What the surface of ribosomal protein S15 asks of a helical minibinder

A protein surface that is greasy in the middle and charged around its edge sets a binder two tasks at once. The oily patches must be covered by side chains of the right size and shape, while the polar groups beside them need partners that can replace the water they give up. The target here, annotated as 30S ribosomal protein S15 from Peptoniphilus, posed this problem with a site built mainly from helices, and the binder was a 74-residue minibinder with a loop near its start and two helices lying against the target. Nothing in this account was measured in a laboratory: structures and rankings alike were computed.

Target sequence: MSRKDSIYQRLIENKIGDITEYRAKEDRTGTEELLKAVMDYYERDKESIAEFTEYFRYHIAENIWDEFSARLFSLEEFKEDRLVGLSILLMRDTNSIECIKFGMLLTQLYILDNVPAAFKIVADLAVLDEFYDLGIKILKNVRIFPVIRDSIDRKRDYEIR

Starting binder sequence: PFLFRRRRDDDEAAAAAAGGGSEYESLLEHFKAMLERLKRSGDNDADTKLVKDFLKMLIELLKEYIEEEEKKKQ

A model of the two together, with the target as the first chain:
């Protein structure tokens, strides 16, 4: 739960090592608990992310995304400014690979061109192999995609040094 | 599931209407305005500095891209 120990913080401090220990243990189905976690976040407007880190210990974000997003939309519980804050917290402050990926997927629910804080985090994460494919998929929707993709790919080429 | 139908439609319409060049100049002005707003906010914490630096990088990359595209038309 500490930002100092997050995958993102270690990445930007150039202290990233092997992160495979932070992968999900299982690939369970079901989005009821995730939807509850989002509703709890809406109500508290808090930085608590414990419900998300527990859920994503046992779920793969990309595998549950379609079901989750359809349920969120059907309930008309889309709150863009809260989702912006949640996505940033999950990407920036967690050690959970699947929490970070869920945070990245949440950025699809708003316009990344207008939120440079989130835009930067997605672009930074995309440098890592674990997040590259998802990062590029998300960044295809920004208007300067060719430029930002080239920047990311150049950074990946120099990472070996 | 198409949560961003309005957003996607707007992006497609803008690209079609602009035909290329003016779209990138509009984006350049968009990022410049965001940077200036952030400078005037008075926030000087580490997170804000990182966002300012990112915006500066985007602006420079976009300027280079615009210049390269203009050279191809000559």
């Amino acid at each position: 739960m500490s930002r100092k120990d997050s995958i993102y913080q270690r990445l930007i401090e150039n202290k990233i090592g092997d992160i495979t220990e932070y992968r999900a243990k299982e690939d369970r189905t079901g989005t009821e608990e995730l939807l509850k976690a989002v509703m709890d976040y809406y109500e508290r407007d808090k930085e608590s992310i414990a419900e998300f880190t527990e859920y994503f210990r046992y779920h793969i974000a990309e595998n549950i995304w379609d079901e989750f997003s359809a349920r969120l939309f059907s309930l008309e519980e889309f709150k863009e400014d809260r989702l912006v804050g949640l996505s940033i917290l999950l990407m920036r402050d967690t050690n959970s690979i699947e929490c970070i990926k869920f945070g990245m997927l949440l950025t699809q629910l708003y316009i990344l061109d207008n939120v440079p804080a989130a835009f930067k985090i997605v672009a930074d994460l995309a440098v890592l192999d674990e997040f590259y494919d998802l990062g590029i998929k998300i960044l295809k929707n920004v208007r300067i995609f060719p430029v930002i993709r080239d920047s990311i790919d150049r950074k990946r080429d120099y990472e070996i040094r | 599931p198409f949560l961003f139908r309005r957003r996607r439609d707007d992006d497609e319409a803008a690209a079609a209407a602009a035909g290329g060049g003016s779209e990138y100049e509009s984006l350049l002005e968009h990022f410049k305005a965001m940077l200036e707003r952030l400078k005037r906010s008075g926030d000087n914490d580490a997170d804000t500095k990182l966002v300012k630096d990112f915006l500066k990088m985007l602006i420079e990359l976009l300027k280079e891209y615009i210049e390269e595209e203009e050279k191809k038309k000559q």

On the target, Pro116, Ala117, Phe119, Ile144 and Val147 formed much of the nonpolar surface, with Asp113, Asn114, Lys120 and Arg143 supplying polar or charged groups nearby. The starting binder met the nonpolar part largely with helix 3, through its Val51, Phe54, Leu55, Leu58, Leu61, Leu62 and Tyr65. Its helix 2 contributed Leu27, His30, Phe31 and Met34, and its early loop placed Leu3, Phe4 and Arg7 against the target. Binder Asp47 formed a salt bridge with target Arg3.

The first mutant carried p.Phe54Trp, a replacement of one aromatic residue by a larger one on helix 3. It ranked far worse than the parent sequence, which was kept. Phe54 had lain against the target's Phe119 and Lys120; Trp54 touched these and also Pro116, Ala123 and Ile148. Contacts from binder Arg7 to Ile111 and from Leu58 to Ile144 disappeared, however. The bulkier indole may have gained its own contacts at the expense of its neighbors' fit.

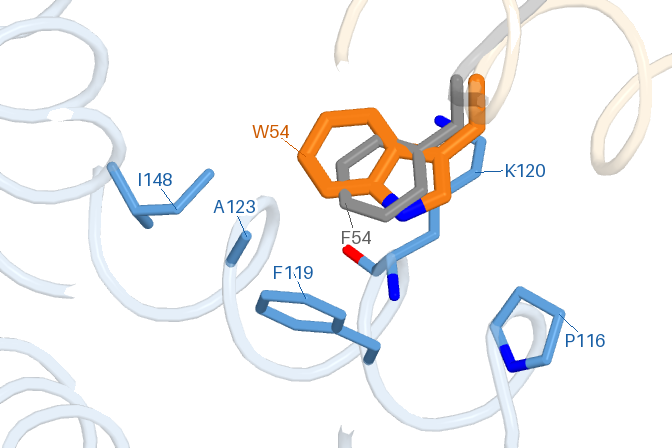
Close-up of p.Phe54Trp, with the old side chain in gray, the new one in orange and target residues Pro116, Phe119, Lys120, Ala123 and Ile148 in blue. The close-ups each come from a single predicted structure, whose polar contacts are dashed; the text counts only contacts that most of the models share.

The next mutant combined p.Leu3Lys in the loop with p.Leu50Ile on helix 3. Predicted affinity decreased, and the parent sequence stayed as it was. Leu3 had covered target Leu109, whereas Lys3 held no lasting contact. Ile50 still lay against Lys120, as Leu50 had. Phe54 gained Pro116, but Arg7, Phe31 and Leu58 lost their contacts with Ile111, Ile144 and Ile144 respectively. A charged lysine is a poor substitute for leucine beside a nonpolar residue, which may have contributed, though the two replacements were not separated.

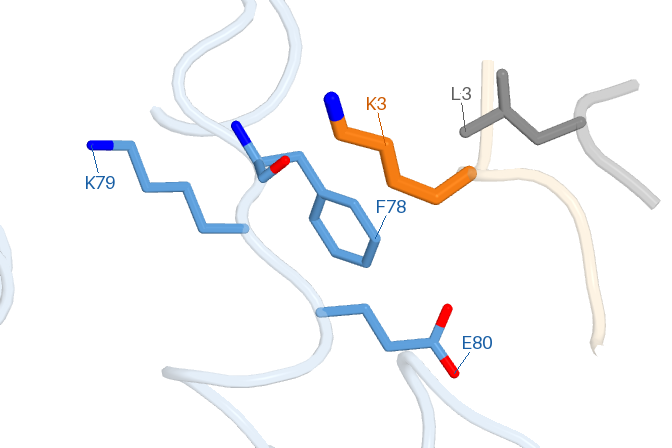
Close-up of p.Leu3Lys, with the old binder laid onto the new pose and target residues Phe78, Lys79 and Glu80 drawn.

Another pair followed: p.Leu3His in the loop and p.Phe54Tyr on helix 3. This mutant ranked far worse, so neither replacement was carried forward. In the parent sequence, Leu3 met Leu109 and Phe54 met Phe119 and Lys120. The model gave no trustworthy placement for the mutant, so its new contacts cannot be read. Both replacements added polarity where the parent had nonpolar side chains, a possible reason for the drop, but the share of each is unknown.

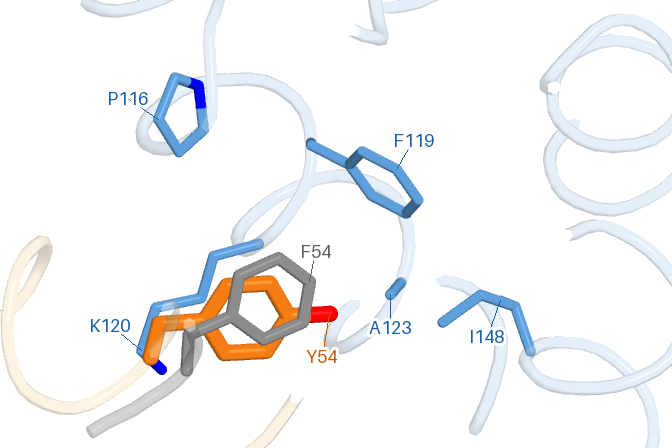
Close-up of p.Phe54Tyr, with target residues Pro116, Phe119, Lys120, Ala123 and Ile148 drawn.

With p.Phe2Glu, a large nonpolar residue near the start of the chain gave way to an acidic one. The replacement was predicted to be neutral, and the parent sequence was retained. Neither Phe2 nor Glu2 kept a stable contact with the target, although the modelled pose moved somewhat. A side chain that stays largely clear of the target would be expected to matter little.

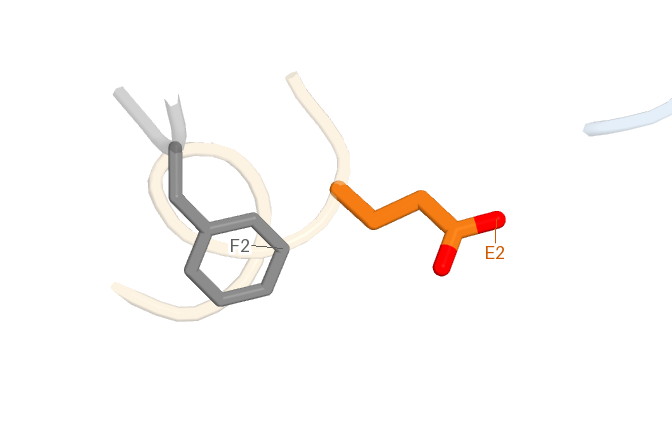
Close-up of p.Phe2Glu, with the old binder laid onto the new pose and no target residue close enough to be drawn.

Two helices were altered together by p.His30Thr, on helix 2, and p.Phe54Lys, on helix 3. The pair was predicted to be strongly deleterious and was not kept. The side chain of His30 had hydrogen-bonded to the backbone of target Asp113 and also to Asn114, while Phe54 had covered Phe119 and Lys120. The mutant's placement was too uncertain to say what replaced these contacts. Lys54 would bring positive charge toward the target's own Lys120, a plausible source of repulsion, but Thr30 may have contributed too.

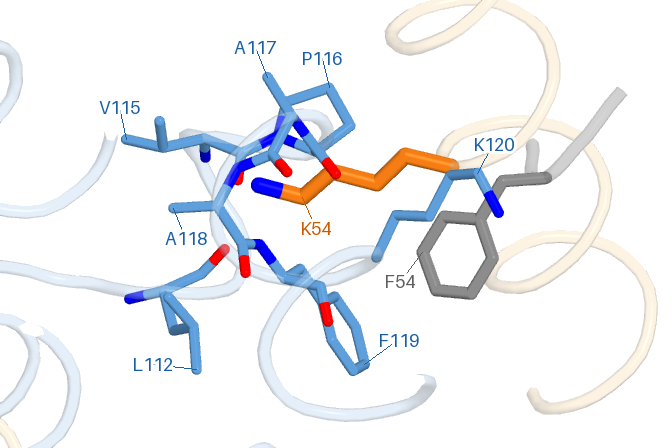
Close-up of p.Phe54Lys, with the mutant laid onto the earlier pose and target residues including Pro116, Phe119 and Lys120 drawn.

At the beginning of helix 3, p.Asp47Asn removed a negative charge while nearly preserving the side chain's size. The mutant was predicted to bind worse, and Asp47 remained in the parent sequence. Its salt bridge with target Arg3 became a hydrogen bond from Asn47 to the same arginine. Elsewhere, Arg7 lost Ile111 and Phe31 lost Ile144. The likeliest reason is the lost charge, since neutral asparagine can still hydrogen-bond to arginine but cannot form a salt bridge.

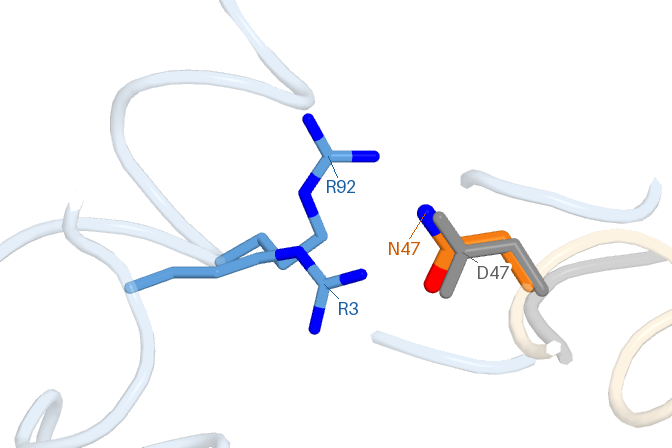
Close-up of p.Asp47Asn, with target residues Arg3 and Arg92 drawn.

The following mutant joined p.Phe31Tyr on helix 2 to p.Glu60Arg on helix 3. It ranked better, and both replacements passed into a new parent sequence. Phe31 had touched Ile144; Tyr31 kept that contact and added a hydrogen bond to target Asp113. Residue 60 had no lasting contact with the target either as glutamate or as arginine. Tyrosine's hydroxyl lets an aromatic side chain serve a nonpolar and a polar neighbor together, which may explain the gain, yet an indirect effect of Arg60 cannot be excluded.

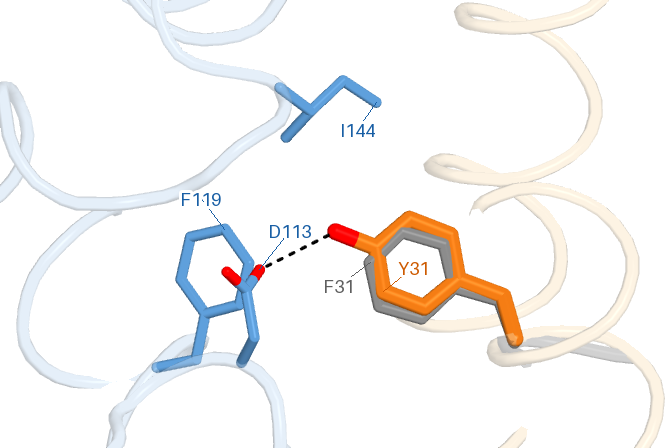
Close-up of p.Phe31Tyr, with target residues Asp113, Phe119 and Ile144 drawn.

Also on helix 2, p.Tyr24Trp was tested alone in this new background. Predicted affinity increased, and Trp24 joined Tyr31 and Arg60 in the parent sequence. Tyr24 had made only marginal contact with target Arg143, whereas Trp24 lay against Pro146. Tryptophan's broad aromatic surface is well suited to covering a proline ring, a reasonable explanation for the improvement.

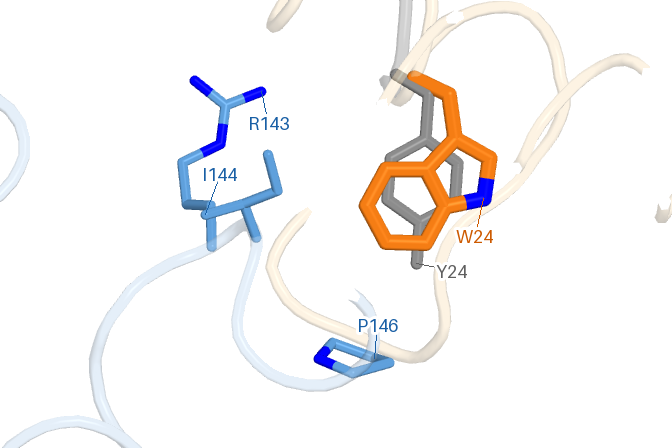
Close-up of p.Tyr24Trp, with target residues Arg143, Ile144 and Pro146 drawn.

The replacement p.Phe54Trp was then made again, now in the improved parent. It ranked worse, and Phe54 was retained. In this parent, Phe54 touched Phe119, Lys120 and Ala123; Trp54 kept all three and added Pro116 and Ile148, but the pose shifted. As before, a longer list of contacts did not bring a better ranking, perhaps because the larger ring strained the surrounding fit.

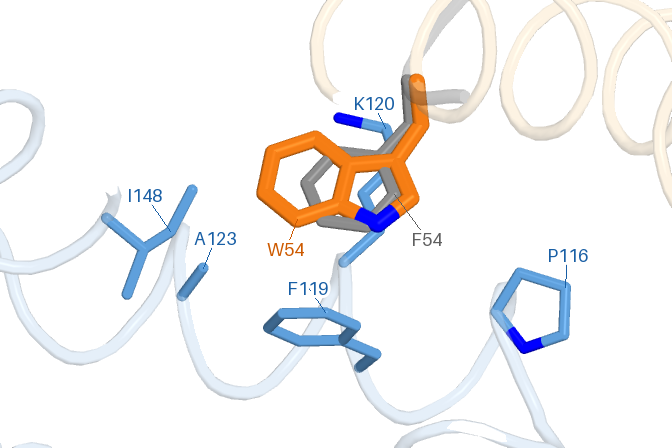
Close-up of p.Phe54Trp in the newer parent, with target residues Pro116, Phe119, Lys120, Ala123 and Ile148 drawn.

In the loop, p.Asp9Pro exchanged an acidic residue for a rigid, nonpolar one. It was predicted to be neutral, leaving the parent sequence unchanged. Neither side chain made a stable contact with the target, which fits the small effect.

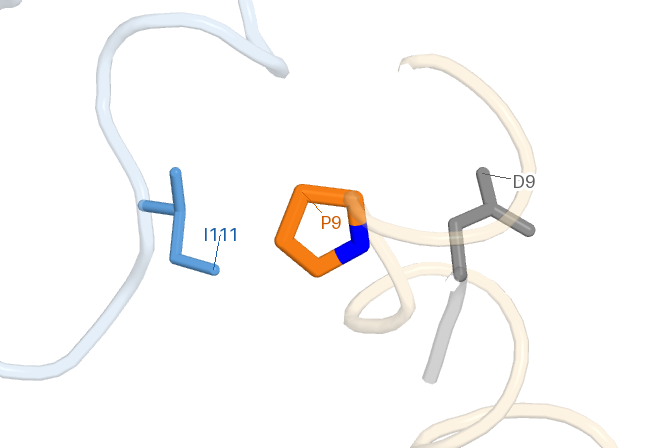
Close-up of p.Asp9Pro, with the old binder laid onto the new pose and target residue Ile111 drawn.

On helix 3, p.Val51Ile lengthened a branched nonpolar side chain. The mutant ranked about level with its parent, and Val51 stayed. Both residues lay against Pro116 and Ala117, although the pose shifted. The added carbon apparently brought little benefit, since the chemistry and the contacts remained the same.

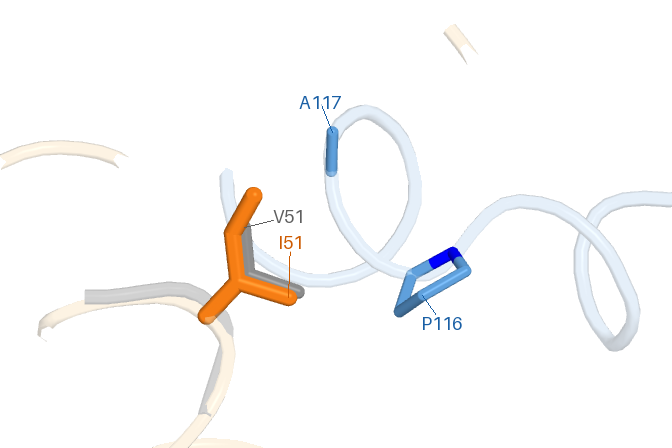
Close-up of p.Val51Ile, with target residues Pro116 and Ala117 drawn.

Two loop replacements, p.Leu3Phe and p.Asp9Pro, were next combined. Together they made no appreciable difference to the ranking, and neither was adopted. In the current parent, Leu3 covered target Phe73; Phe3 instead had slight contact with Gln108 and Leu109. Residue 9 again had no stable contact. Because p.Asp9Pro had been neutral alone, the result suggests that exchanging one nonpolar residue for another at position 3 was tolerated.

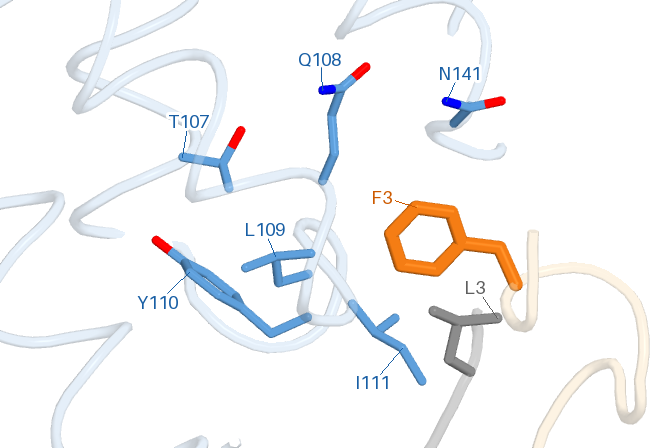
Close-up of p.Leu3Phe, with the old binder laid onto the new pose and target residues including Gln108, Leu109 and Ile111 drawn.

A further mutant changed helix 2 twice, through p.Leu27Ile and p.His30Phe. It too was predicted to be neutral, and the parent sequence stood. Ile27 kept Arg143 but lost Ile144. His30 gave up its hydrogen bonds to Asn114 and the backbone of Asp113, while Phe30 rested against Asp113. The pose shifted, with Trp24 gaining Ile144 and Tyr31 gaining Phe119. These new nonpolar contacts may have offset the lost hydrogen bonds.

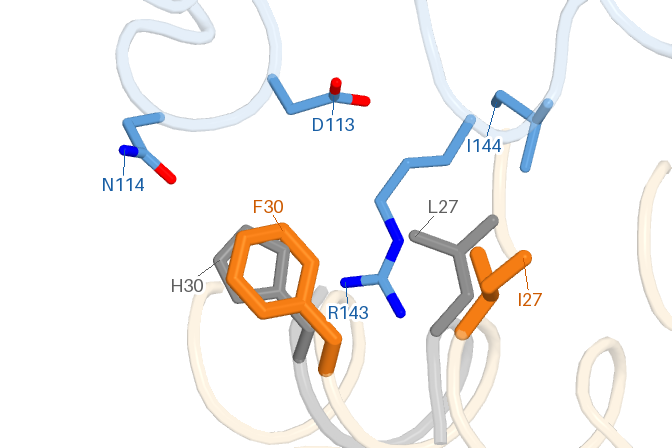
Close-up of p.His30Phe and p.Leu27Ile, with target residues Asp113, Asn114, Arg143 and Ile144 drawn.

Both replacements in the next mutant, p.Ser26Ala on helix 2 and p.Leu61Val on helix 3, made a side chain smaller. It ranked far worse, and the parent was kept. Yet residue 26 still grazed Arg143, and residue 61 still lay against Val147. The pose shifted, but the listed contacts do not explain so large a drop, nor can it be assigned to either replacement.

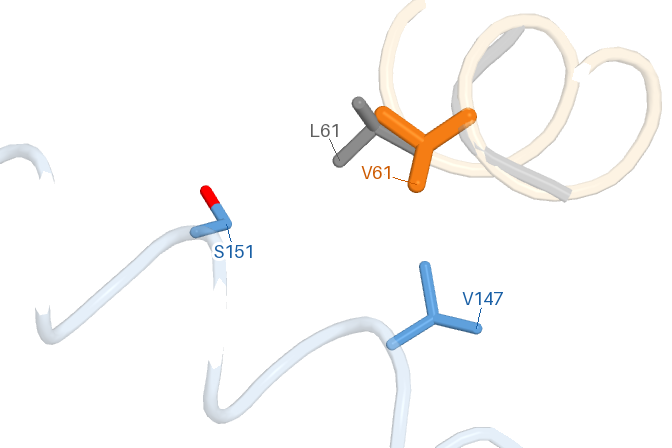
Close-up of p.Leu61Val, with target residues Val147 and Ser151 drawn.

On helix 3, p.Leu50Glu put an acidic residue in place of a nonpolar one. Its predicted effect was neutral, and Leu50 was retained. Both side chains lay against target Lys120, though the pose shifted. Attraction between glutamate and lysine may have compensated for the lost nonpolar character.

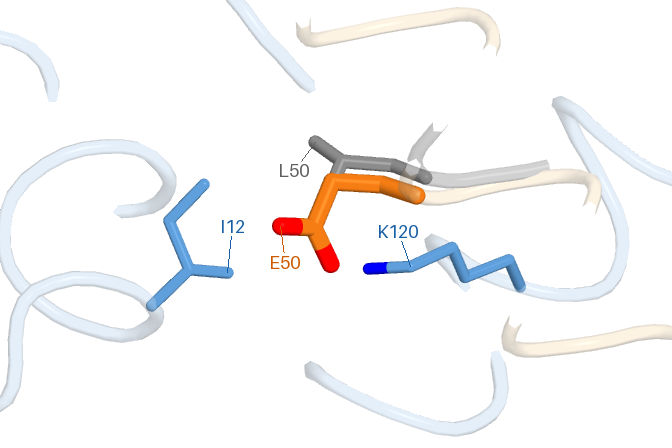
Close-up of p.Leu50Glu, with target residues Ile12 and Lys120 drawn.

A loop replacement, p.Phe4Leu, was paired with p.Phe54Tyr on helix 3. Predicted affinity decreased greatly, and the parent sequence remained in place. Phe4 had covered target Phe73, but Leu4 held no steady contact. Tyr54 kept Phe119 and Lys120 and lost Ala123, while Leu50 lost Lys120. Loss of the aromatic ring at position 4 may have weakened the loop's hold, but the effect of Tyr54 was not isolated.

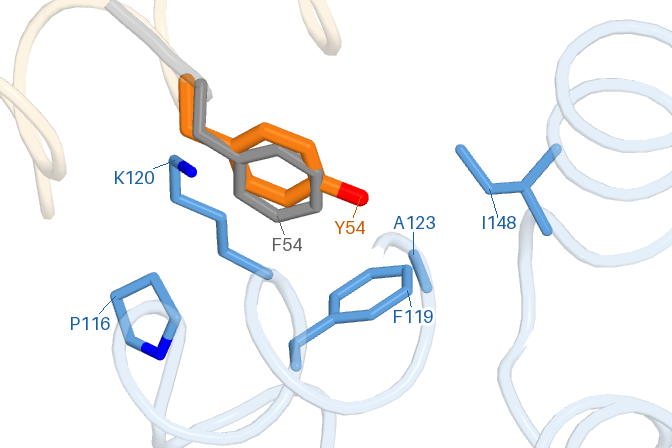
Close-up of p.Phe4Leu's partner replacement, p.Phe54Tyr, with target residues Pro116, Phe119, Lys120, Ala123 and Ile148 drawn.

Helix 3 was also changed at two positions by p.Leu58Arg and p.Leu61Phe. This mutant ranked far worse and was set aside. Leu58 had covered Phe119 and Ile144, and Leu61 had covered Val147. No reliable placement emerged for the mutant, so its contacts remain unknown. A charged arginine is ill suited to the nonpolar surroundings of Leu58, a likely but unisolated cause.

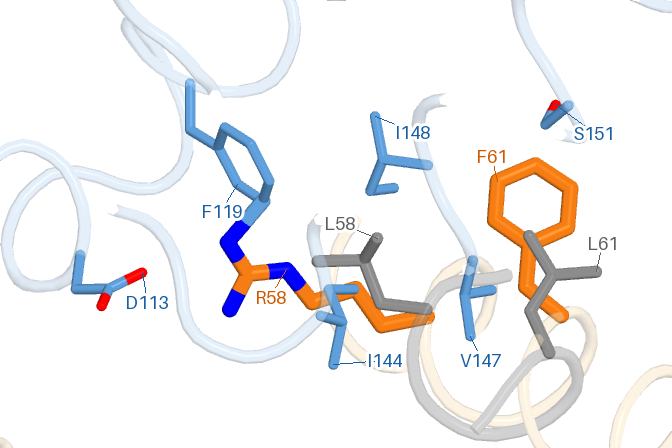
Close-up of p.Leu58Arg and p.Leu61Phe, with target residues including Phe119, Ile144 and Val147 drawn.

The best sequence overall was therefore the parent carrying p.Tyr24Trp, p.Phe31Tyr and p.Glu60Arg. It ranked far better than the starting binder, and its predicted interface was modelled with confidence.

Final binder sequence: PFLFRRRRDDDEAAAAAAGGGSEWESLLEHYKAMLERLKRSGDNDADTKLVKDFLKMLIRLLKEYIEEEEKKKQ

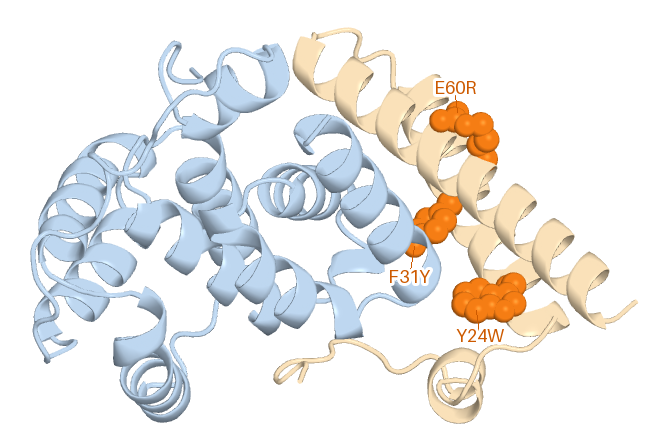
The whole final complex, with the target in pale blue, the binder in pale orange and the side chains that differ from the start as orange spheres.

For this target, the predictions favored a helix 3 that presented a nonpolar face to Pro116, Ala117, Phe119, Ile144 and Val147. Phenylalanine was the best residue tried at position 54: tryptophan ranked lower in both backgrounds, and tyrosine and lysine appeared only in poorly ranked pairs. Leucine was favored at 58 and 61, though those positions were changed only in combinations. Valine and isoleucine served equally at 51, and position 50 accepted leucine or glutamate beside Lys120. Asp47 was worth keeping for its negative charge, which faced Arg3 at first and Arg92 in the final model.

On helix 2, the predictions favored tryptophan at 24, against Pro146, and, less certainly, tyrosine at 31, where it could meet both Ile144 and Asp113. The hydrogen bonds of His30 looked replaceable when phenylalanine took its place alongside Ile27. In the loop, nonpolar residues at 3 and an aromatic one at 4 looked the safer choices, although the unfavorable replacements there were never tested alone. Positions 2 and 9 tolerated the changes tried. The main things to avoid were added charge or polarity within the nonpolar face, loss of the charge at 47, and the assumption that a larger side chain with more contacts must be predicted to bind better.